# Editing an antibody Fv against a DUF1801 protein

The target is a DUF1801 domain-containing protein from a Microbacteriaceae bacterium, possibly just one domain of it.

Target sequence: MRKLERDEAELYFDLIPKSQAEVLLDLRARLVKLAKAEEDLIISYQLPTIRVEGKNFLAFAAWKDFYSIYLLSGRLGEFIADELTQGDLDKSTLRFAWNERVTDKTLKLLIKAKKEELAAKAR

Starting Fv: VH: EVQLVESGGGLMRPGGSLKLSCAASGFDIYYSSMSWVRQTPEKRLEWVAYIGEGDGDTYYADTEKGRFTISRDNAKNTLYLQLSSLKIEDTAMYYCVRSSSPLDGNLYWGQGTSVTVSS VL: DIKMTQSPSSMYASLGERVTFTCKASQDIEDYLSWFQQRPGKSPKTLIYRADDLADGVPSRFSGSGSGQDYSLTISSLEYEDMGVYFCLQQYNHHWTFGGGTKLELK

The two are predicted to dock like this:
């Protein structure tokens, strides 16, 4: 059963242009390292999804003219909006043009805010 | 600020065709996942069709079996649903629905447009 | 398809009462559950998404809870404007399925 989830993740990157796959695989690698996330991606509802401590943490996707990071939270955007220095934030979605590389500073902001949110919900 | 206004509904005979429109304002339809949902006379809500952001993939409910086509015109900021081979069971209020992401249930609903199919 | 079962199908409550709606999925839907309110003659309005995230402009007396297959919507203190039908929705996959709804009426 779980093999299908891995196969779907591999298929996702095979079905997009190589230049886009390179951007998203770089993003994945940095997220895994910075968030101490699980090494294996899952596909949740057709989106590559990073998990931390057994929970869905952040998702991301390639689109024709942009890529997105999905916060998986209705309120997280409000908490980070004033500190955010790149991307186009729309509620729970942060969008980037293909030539705009998300910085480690931005990723650390998202990761810190997301970990704090999940810790608060666990209490 | 987000507004979705459906139009194009009406009374049809079985086998007919109809094109529904949804004029969107307050956001760029290109960056949104859009759906059609219908409400039957028995008040049940049924998902009909989905189109992903960025000219993404389309998906349809099994009950439509290739009879309906979802599309959009990004320049007019308008979503469409082409209904073909209409059946009595297609009688419903049809709602245009915006999602902010594919996994996000924070849906914005239009006012609906009524489709009635009767012999 | 994932079946969504709402209970009860209708209920009566008094102003100020705490009211709880339930929704059960036929499989684990990983919190991809939303709640909508439909007032008479109006289109649906999102109340809660992702099981417990409050939608913009929705009063804090509404809250969502649950996980796995079992989810609840609570109104902490019922107000006149809360009358209507409440629906749940799973978005675990793109074959969205709605619950049958619970009608809330003033006692």
């Amino acid at each position: 059963m779980r093999k299908l989830e891995r196969d779907e993740a591999e298929l996702y990157f095979d079905l997009i242009p190589k230049s886009q796959a390179e951007v998203l695989l770089d993003l994945r690698a940095r997220l895994v390292k910075l968030a101490k996330a699980e090494e294996d991606l899952i596909i949740s509802y057709q989106l590559p999804t990073i998990r931390v401590e057994g929970k869905n943490f952040l998702a991301f996707a390639a689109w024709k003219d942009f890529y997105s990071i999905y916060l998986l939270s209705g309120r997280l955007g409000e908490f980070i909006a004033d500190e955010l220095t790149q991307g186009d934030l729309d509620k729970s979605t942060l969008r980037f043009a293909w030539n705009e590389r998300v910085t480690d500073k931005t990723l650390k902001l998202l990761i810190k805010a997301k970990k704090e949110e999940l810790a608060a919900k666990a209490r | 600020e987000v507004q979705l206004v459906e139009s194009g509904g009406g009374l049809m005979r079985p086998g007919g065709s109809l094109k529904l429109s949804c004029a969107a304002s307050g956001f760029d339809i290109y960056y949104s996942s859009m759906s059609w949902v219908r409400q039957t006379p028995e008040k049940r809500l049924e998902w009909v069709a989905y189109i992903g952001e960025g000219d993404g993939d389309t998906y349809y409910a099994d009950t439509e079996k290739g009879r309906f086509t979802i599309s959009r015109d990004n320049a007019k900021n308008t979503l469409y649903l082409q209904l073909s081979s209409l059946k009595i069971e297609d009688t419903a209020m049809y709602y245009c629905v915006r999602s902010s992401s594919p996994l996000d249930g924070n849906l914005y609903w239009g006012q609906g447009t009524s489709v009635t199919v009767s012999s | 398809d994932i079946k969504m079962t709402q209970s009860p199908s209708s209920m009566y409550a008094s102003l100020g009462e705490r009211v709880t709606f339930t929704c059960k999925a036929s499989q684990d839907i990983e919190d991809y559950l939303s709640w909508f309110q439909q007032r008479p003659g109006k289109s649906p309005k999102t109340l809660i998404y992702r099981a417990d995230d409050l939608a913009d402009g929705v009063p804090s007396r509404f809250s969502g809870s649950g996980s796995g297959q079992d989810y609840s919507l609570t109104i902490s203190s019922l107000e006149y404007e809360d009358m209507g039908v409440y629906f749940c929705l799973q978005q675990y996959n793109h074959h969205w399925t709605f619950g049958g709804g619970t009608k809330l009426e003033l006692k």

The site spans strands, loops and neighbouring helices, mixing aromatic residues such as Tyr45, Trp63 and Tyr70 with charged ones such as Asp90, Arg95 and Lys121. Binder residues are marked VH or VL, and unmarked residues belong to the target. Numbering is sequential along each chain.

All structures and binding effects here are computed predictions, not measurements. The starting Fv is the first running best.

## VH Asp104 to Lys and VL Tyr92 to His

Is this variant better, worse or the same as the running best at binding?

Prediction: Much worse. VH Asp104 in CDR-H3 hydrogen-bonds to Ser92, while VL Tyr92 in CDR-L3 only grazes Tyr45. The variant has no reliable modelled placement. Reversing the charge so near the target's Lys91 may be unfavourable.

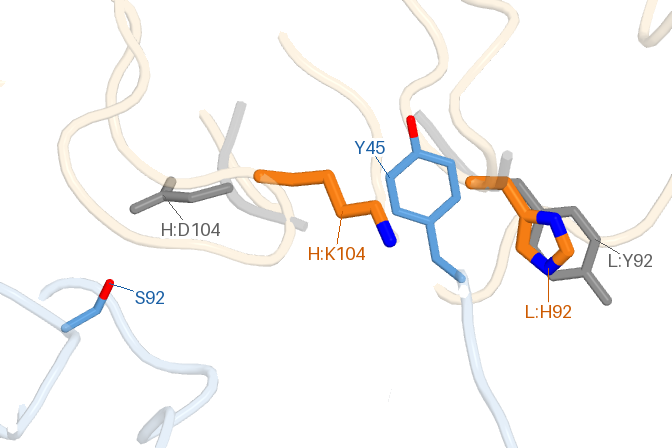
VH Asp104 to Lys and VL Tyr92 to His, overlaid on the earlier pose near Tyr45 and Ser92, with old side chains gray, new ones orange and target residues blue. Dashes in these pictures mark polar contacts in a single prediction; some don't hold up in repeat predictions, and the text doesn't count them.

## VH Tyr59 to Ser and VL Tyr92 to His

Does binding go up, go down or stay flat after these edits?

Prediction: About flat, so the running best stays. Shortening VH Tyr59 in CDR-H2 removes its hydrogen bond and packing with Gln46, while VL His92 still brushes Tyr45. Since the histidine is tolerated here, VH Lys104 is the likelier cause of the previous drop.

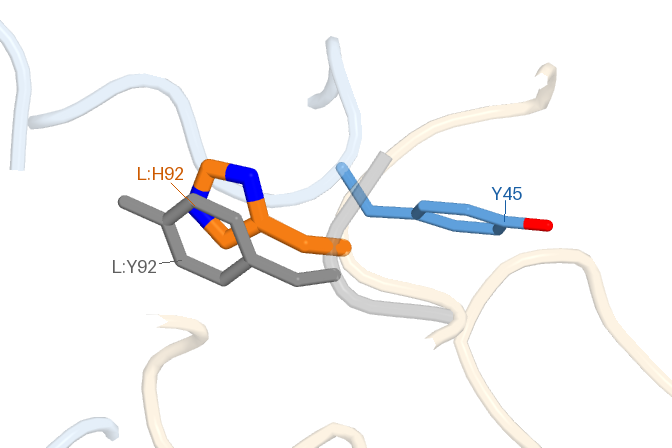
VL Tyr92 to His beside Tyr45.

## VH Asp57 to Met, VH Thr58 to Ile and VH Ser100 to His

How would these edits change the interaction with the target?

Prediction: They would strengthen it, and all three carry forward in the new running best. In CDR-H2, VH Met57 reaches Gln46, which the aspartate did not, while VH position 58 still has no lasting contact. In CDR-H3, VH His100 trades a backbone hydrogen bond to Thr93 for packing against Asp90 and Lys91.

The binder also shifts: VH Tyr50 meets Tyr45 and VL Glu30 forms a salt bridge with Arg51, while VH Arg98 loses its bridge to Asp90. The larger side chains may fill spare room, but no single edit can take the credit.

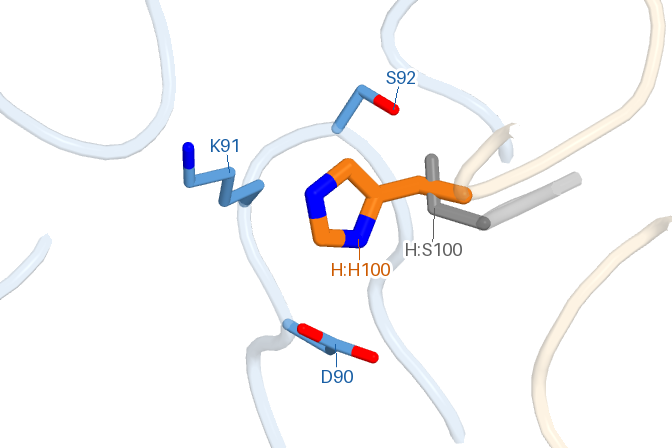
VH Ser100 to His with Asp90, Lys91 and Ser92.

## VH Tyr50 to Leu, VL Tyr32 to Asp and VL Tyr49 to Arg

Does this variant bind worse than the running best?

Prediction: Yes, far worse. VH Leu50 in CDR-H2 loses the tyrosine's contact with Tyr45, and VL Asp32 in CDR-L1 only skims Asn56, where the ring used to rest. Framework residue VL Arg49 keeps the contact with Gly74, but VL Asp56 loses its salt bridge to Lys91. Removing broad aromatic surfaces probably loosens the fit.

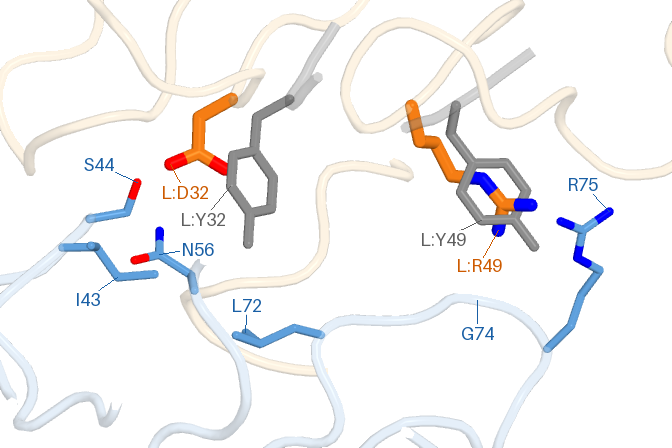
VL Tyr32 to Asp and VL Tyr49 to Arg near Ser44, Asn56 and Gly74.

## VH Tyr31 to Asp and VL Arg50 to Ser

Would these edits hurt how the binder sticks?

Prediction: Yes, badly. VH Tyr31 in CDR-H1 lies against Phe66 and Arg95, with a backbone hydrogen bond to the latter, and aspartate keeps none of this. VL Ser50 in CDR-L2 gives up arginine's contacts with Leu72 and Ser73 and makes a backbone hydrogen bond to Lys121. Removing a positive charge near Lys114 and Lys121 apparently cannot repay the lost packing.

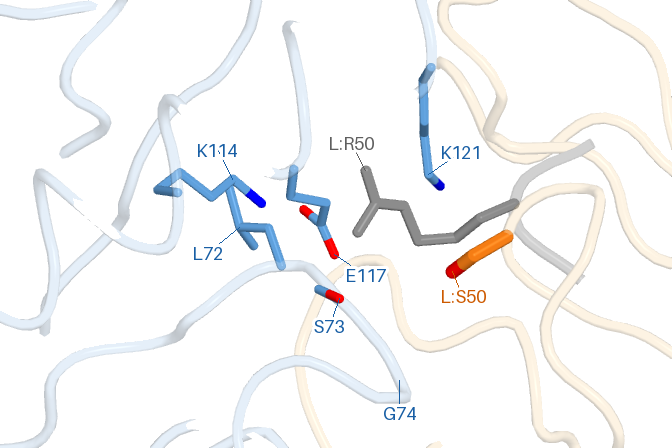
VL Arg50 to Ser with Leu72, Ser73, Lys114 and Lys121.

## VH Ser101 to Asn and VH Pro102 to Leu

What would you expect from these CDR-H3 edits?

Prediction: Weaker binding, likely. VH Asn101 keeps serine's contacts with Tyr70 and Ser92 and adds a hydrogen bond to Thr93. VH Leu102 retains Tyr45 and Leu47 and gains a backbone hydrogen bond to Tyr45, but lets go of Tyr70. Proline's compact, rigid ring may matter more than the extra bonds.

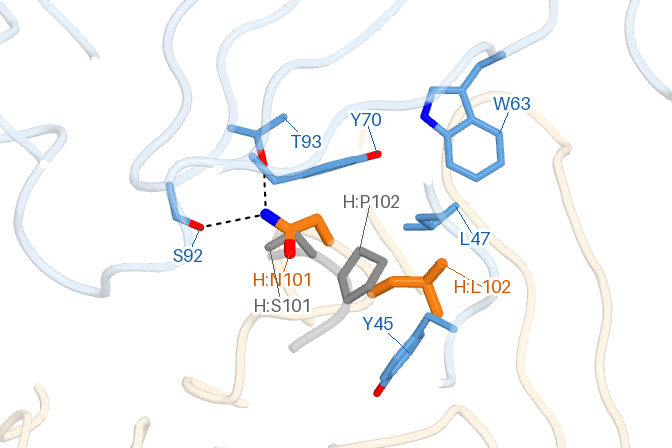
VH Ser101 to Asn and VH Pro102 to Leu among Tyr45, Leu47, Tyr70, Ser92 and Thr93.

## VH Pro102 to Trp and VH Leu103 to Val

Is this variant a better, worse or equal binder compared with the running best?

Prediction: Worse. VH Trp102 hydrogen-bonds to Tyr45 but, like leucine, loses Tyr70. VH Val103 adds Leu47 and Tyr70 to its predecessor's partners, Tyr45 and Leu72. However, VH Tyr50 and VL His94 both lose Tyr45, suggesting that the bulky tryptophan displaces its neighbours.

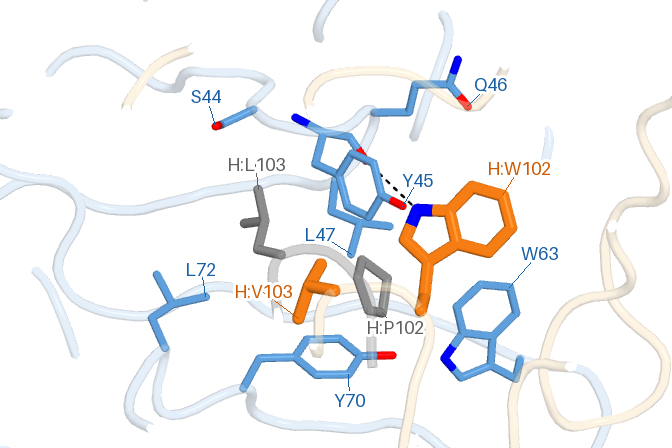
VH Pro102 to Trp and VH Leu103 to Val among Tyr45, Leu47, Tyr70 and Leu72.

## VH Tyr30 to Phe and VL Tyr32 to Arg

Up, down or flat: where does binding go with this pair?

Prediction: Sharply down, with no dependable pose. In CDR-H1, phenylalanine lacks the hydroxyl available to VH Tyr30 for its hydrogen bond with Asp65. VL Arg32 replaces the ring against Asn56 with a positive charge near Lys55. Either could be responsible.

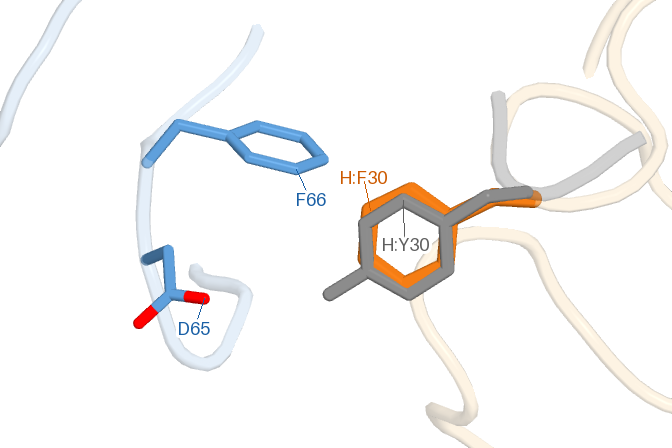
VH Tyr30 to Phe beside Asp65 and Phe66.

## VH Ser101 to Leu and VL Asp31 to Ser

How would the interaction respond to these edits?

Prediction: It would weaken greatly. VH Leu101 loses serine's hydrogen bond to Ser92 and makes only glancing contact with Tyr70 and its surroundings. In CDR-L1, VL Asp31 has no regular partner, and serine merely brushes Lys121. Leucine may be too large for this part of CDR-H3.

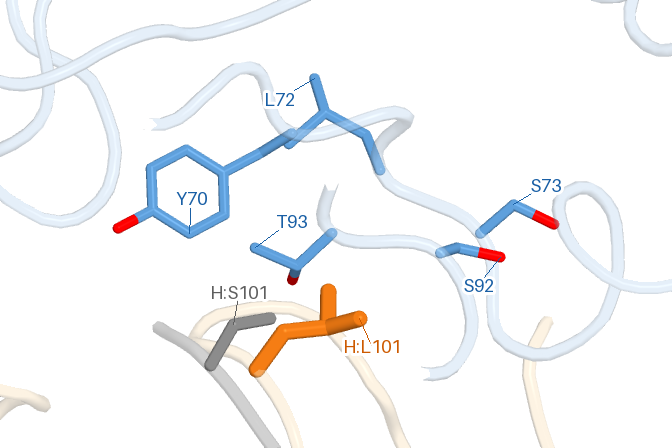
VH Ser101 to Leu near Tyr70, Leu72, Ser92 and Thr93.

## VH Tyr30 to Gly, VH Leu103 to Ile and VH Asp104 to Pro

Is this variant worse at binding than the running best?

Prediction: Yes, by a wide margin. VH Gly30 loses the hydrogen bond to Asp65, and VH Ile103 leaves Tyr45 and Leu72. VH Pro104 sits against Tyr45 and Tyr70 instead of bonding to Ser92. The whole pose moves, perhaps because proline reshapes the loop.

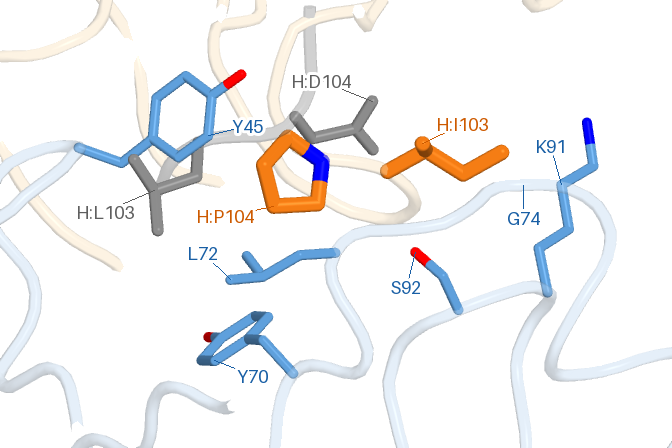
VH Leu103 to Ile and VH Asp104 to Pro near Tyr45, Tyr70, Leu72 and Ser92, with the old binder overlaid on the new pose.

## VH Tyr59 to Gln, VH Asp104 to Tyr and VL Glu30 to His

Would these edits harm binding?

Prediction: Yes, severely, and the binder's placement becomes uncertain. VH Tyr59 only grazes Gln46 in the running best. The likelier costs are the acids: VH Asp104 bonds to Ser92, and VL Glu30 in CDR-L1 pairs with Arg51.

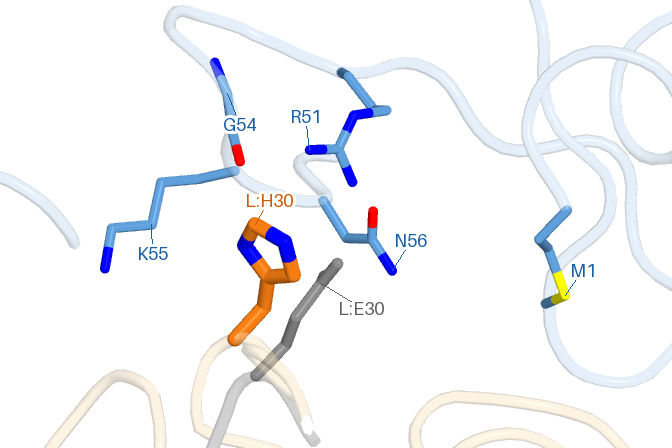
VL Glu30 to His near Arg51, Lys55 and Asn56.

## VH Asp104 to Asn, VL Tyr32 to Gly and VL Tyr92 to Arg

What should we expect from this combination?

Prediction: Much weaker binding. Despite its similar shape, VH Asn104 loses the bond to Ser92, hinting that charge matters. VL Gly32 gives up the packing against Asn56, and VL Arg92 loses a backbone hydrogen bond to Ser44 that the tyrosine makes in the running best.

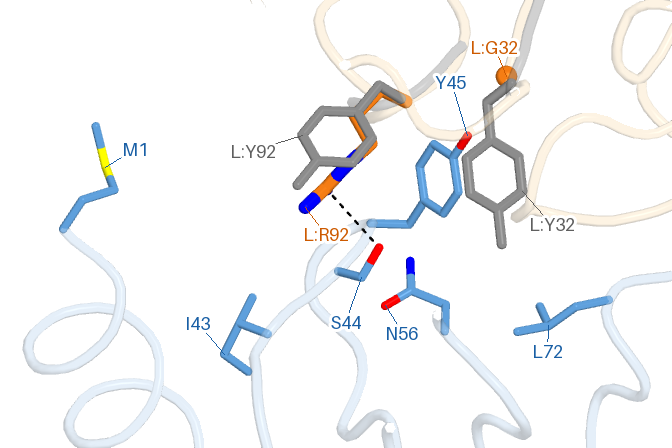
VL Tyr32 to Gly and VL Tyr92 to Arg near Ser44, Tyr45 and Asn56.

## VH Glu53 to Trp and VL His94 to Ile

Does this variant bind better, worse or about the same?

Prediction: Far worse, with no trustworthy pose. VH Glu53 in CDR-H2 nestles among Trp63, Phe66 and Tyr70, hydrogen-bonds to Ser68 and Tyr70, and forms a salt bridge with Arg95. Tryptophan is uncharged and probably too large for that pocket. Replacing VL His94 in CDR-L3, which rests against Tyr45, may add to the cost.

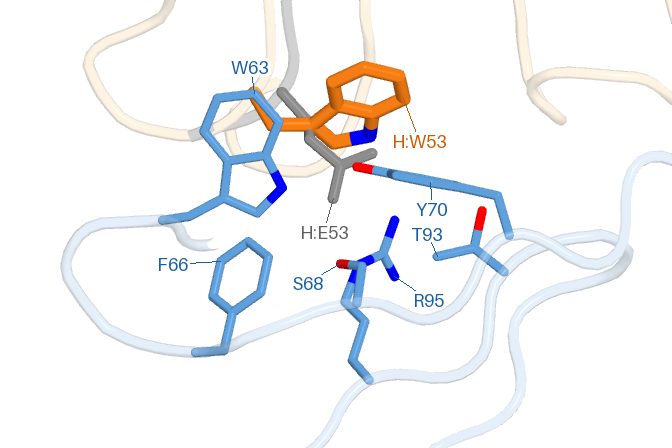
VH Glu53 to Trp among Trp63, Phe66, Ser68, Tyr70 and Arg95, overlaid on the earlier pose.

## VH Ser101 to Gly and VL Gln91 to Asn

Is binding up, down or flat after these edits?

Prediction: Strongly up, and both carry forward in the new running best. VH Gly101 gives up serine's packing with Tyr70 and its bond to Ser92. In CDR-L3, VL Asn91 turns a faint contact with Tyr45 into a backbone hydrogen bond.

Elsewhere, VH Asp55 and VH Tyr59 bond to the backbones of Lys64 and Tyr45, respectively, and VH Arg98 regains Asp90, though VL Arg50 loses its bond to Leu72. Smaller residues may let the loops settle better, but neither edit is tested alone.

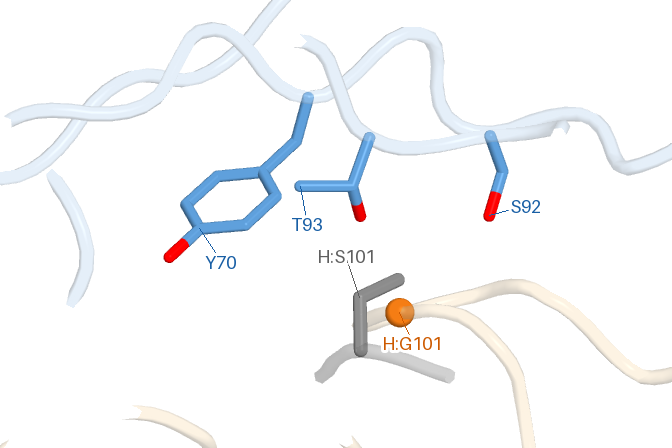
VH Ser101 to Gly near Tyr70, Ser92 and Thr93.

## The overall best

The best design carries VH Met57, VH Ile58, VH His100, VH Gly101 and VL Asn91. It is predicted to bind far better than the start, with a confidently modelled interface.

Final Fv: VH: EVQLVESGGGLMRPGGSLKLSCAASGFDIYYSSMSWVRQTPEKRLEWVAYIGEGDGMIYYADTEKGRFTISRDNAKNTLYLQLSSLKIEDTAMYYCVRSHGPLDGNLYWGQGTSVTVSS VL: DIKMTQSPSSMYASLGERVTFTCKASQDIEDYLSWFQQRPGKSPKTLIYRADDLADGVPSRFSGSGSGQDYSLTISSLEYEDMGVYFCLQNYNHHWTFGGGTKLELK

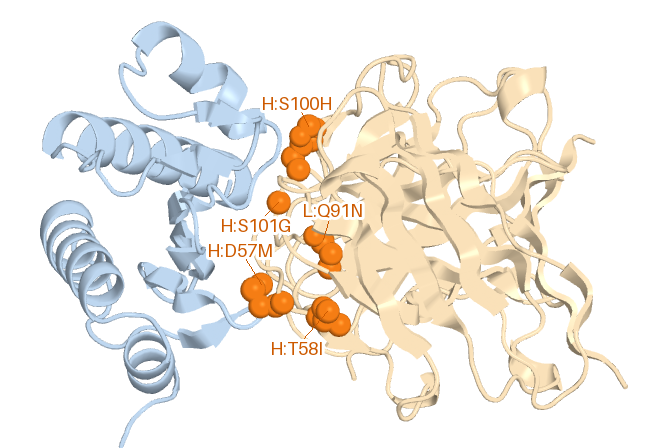
The final complex, with the target pale blue, the binder pale orange and side chains that differ from the start as orange spheres.

## What this target wants from a binder

Every variant combines edits, so individual preferences are inferences. The predictions favor surrounding Tyr45 with compact, hydrophobic VH Pro102 and VH Leu103, the rings of VH Tyr50 and VL His94, and hydrogen bonds from CDR-L3. They also favor tyrosines at VH 30 and VH 31, facing Asp65, Phe66 and Arg95.

Acids suit VH 53 by Arg95, VH 104 by Ser92 and VL 30 by Arg51. VL Asp52 and VL Asp53 pair with Lys121, though neither is varied. VH Arg98 and VH His100 engage Asp90, and the best design pairs glycine at VH 101 with asparagine at VL 91.

The predictions argue against enlarging VH 101 or VH 102, replacing VH Glu53 or VH Asp104, and stripping the tyrosines at VH 30, VH 31 or VL 32. Extra hydrogen bonds do not appear to compensate for a poorer fit.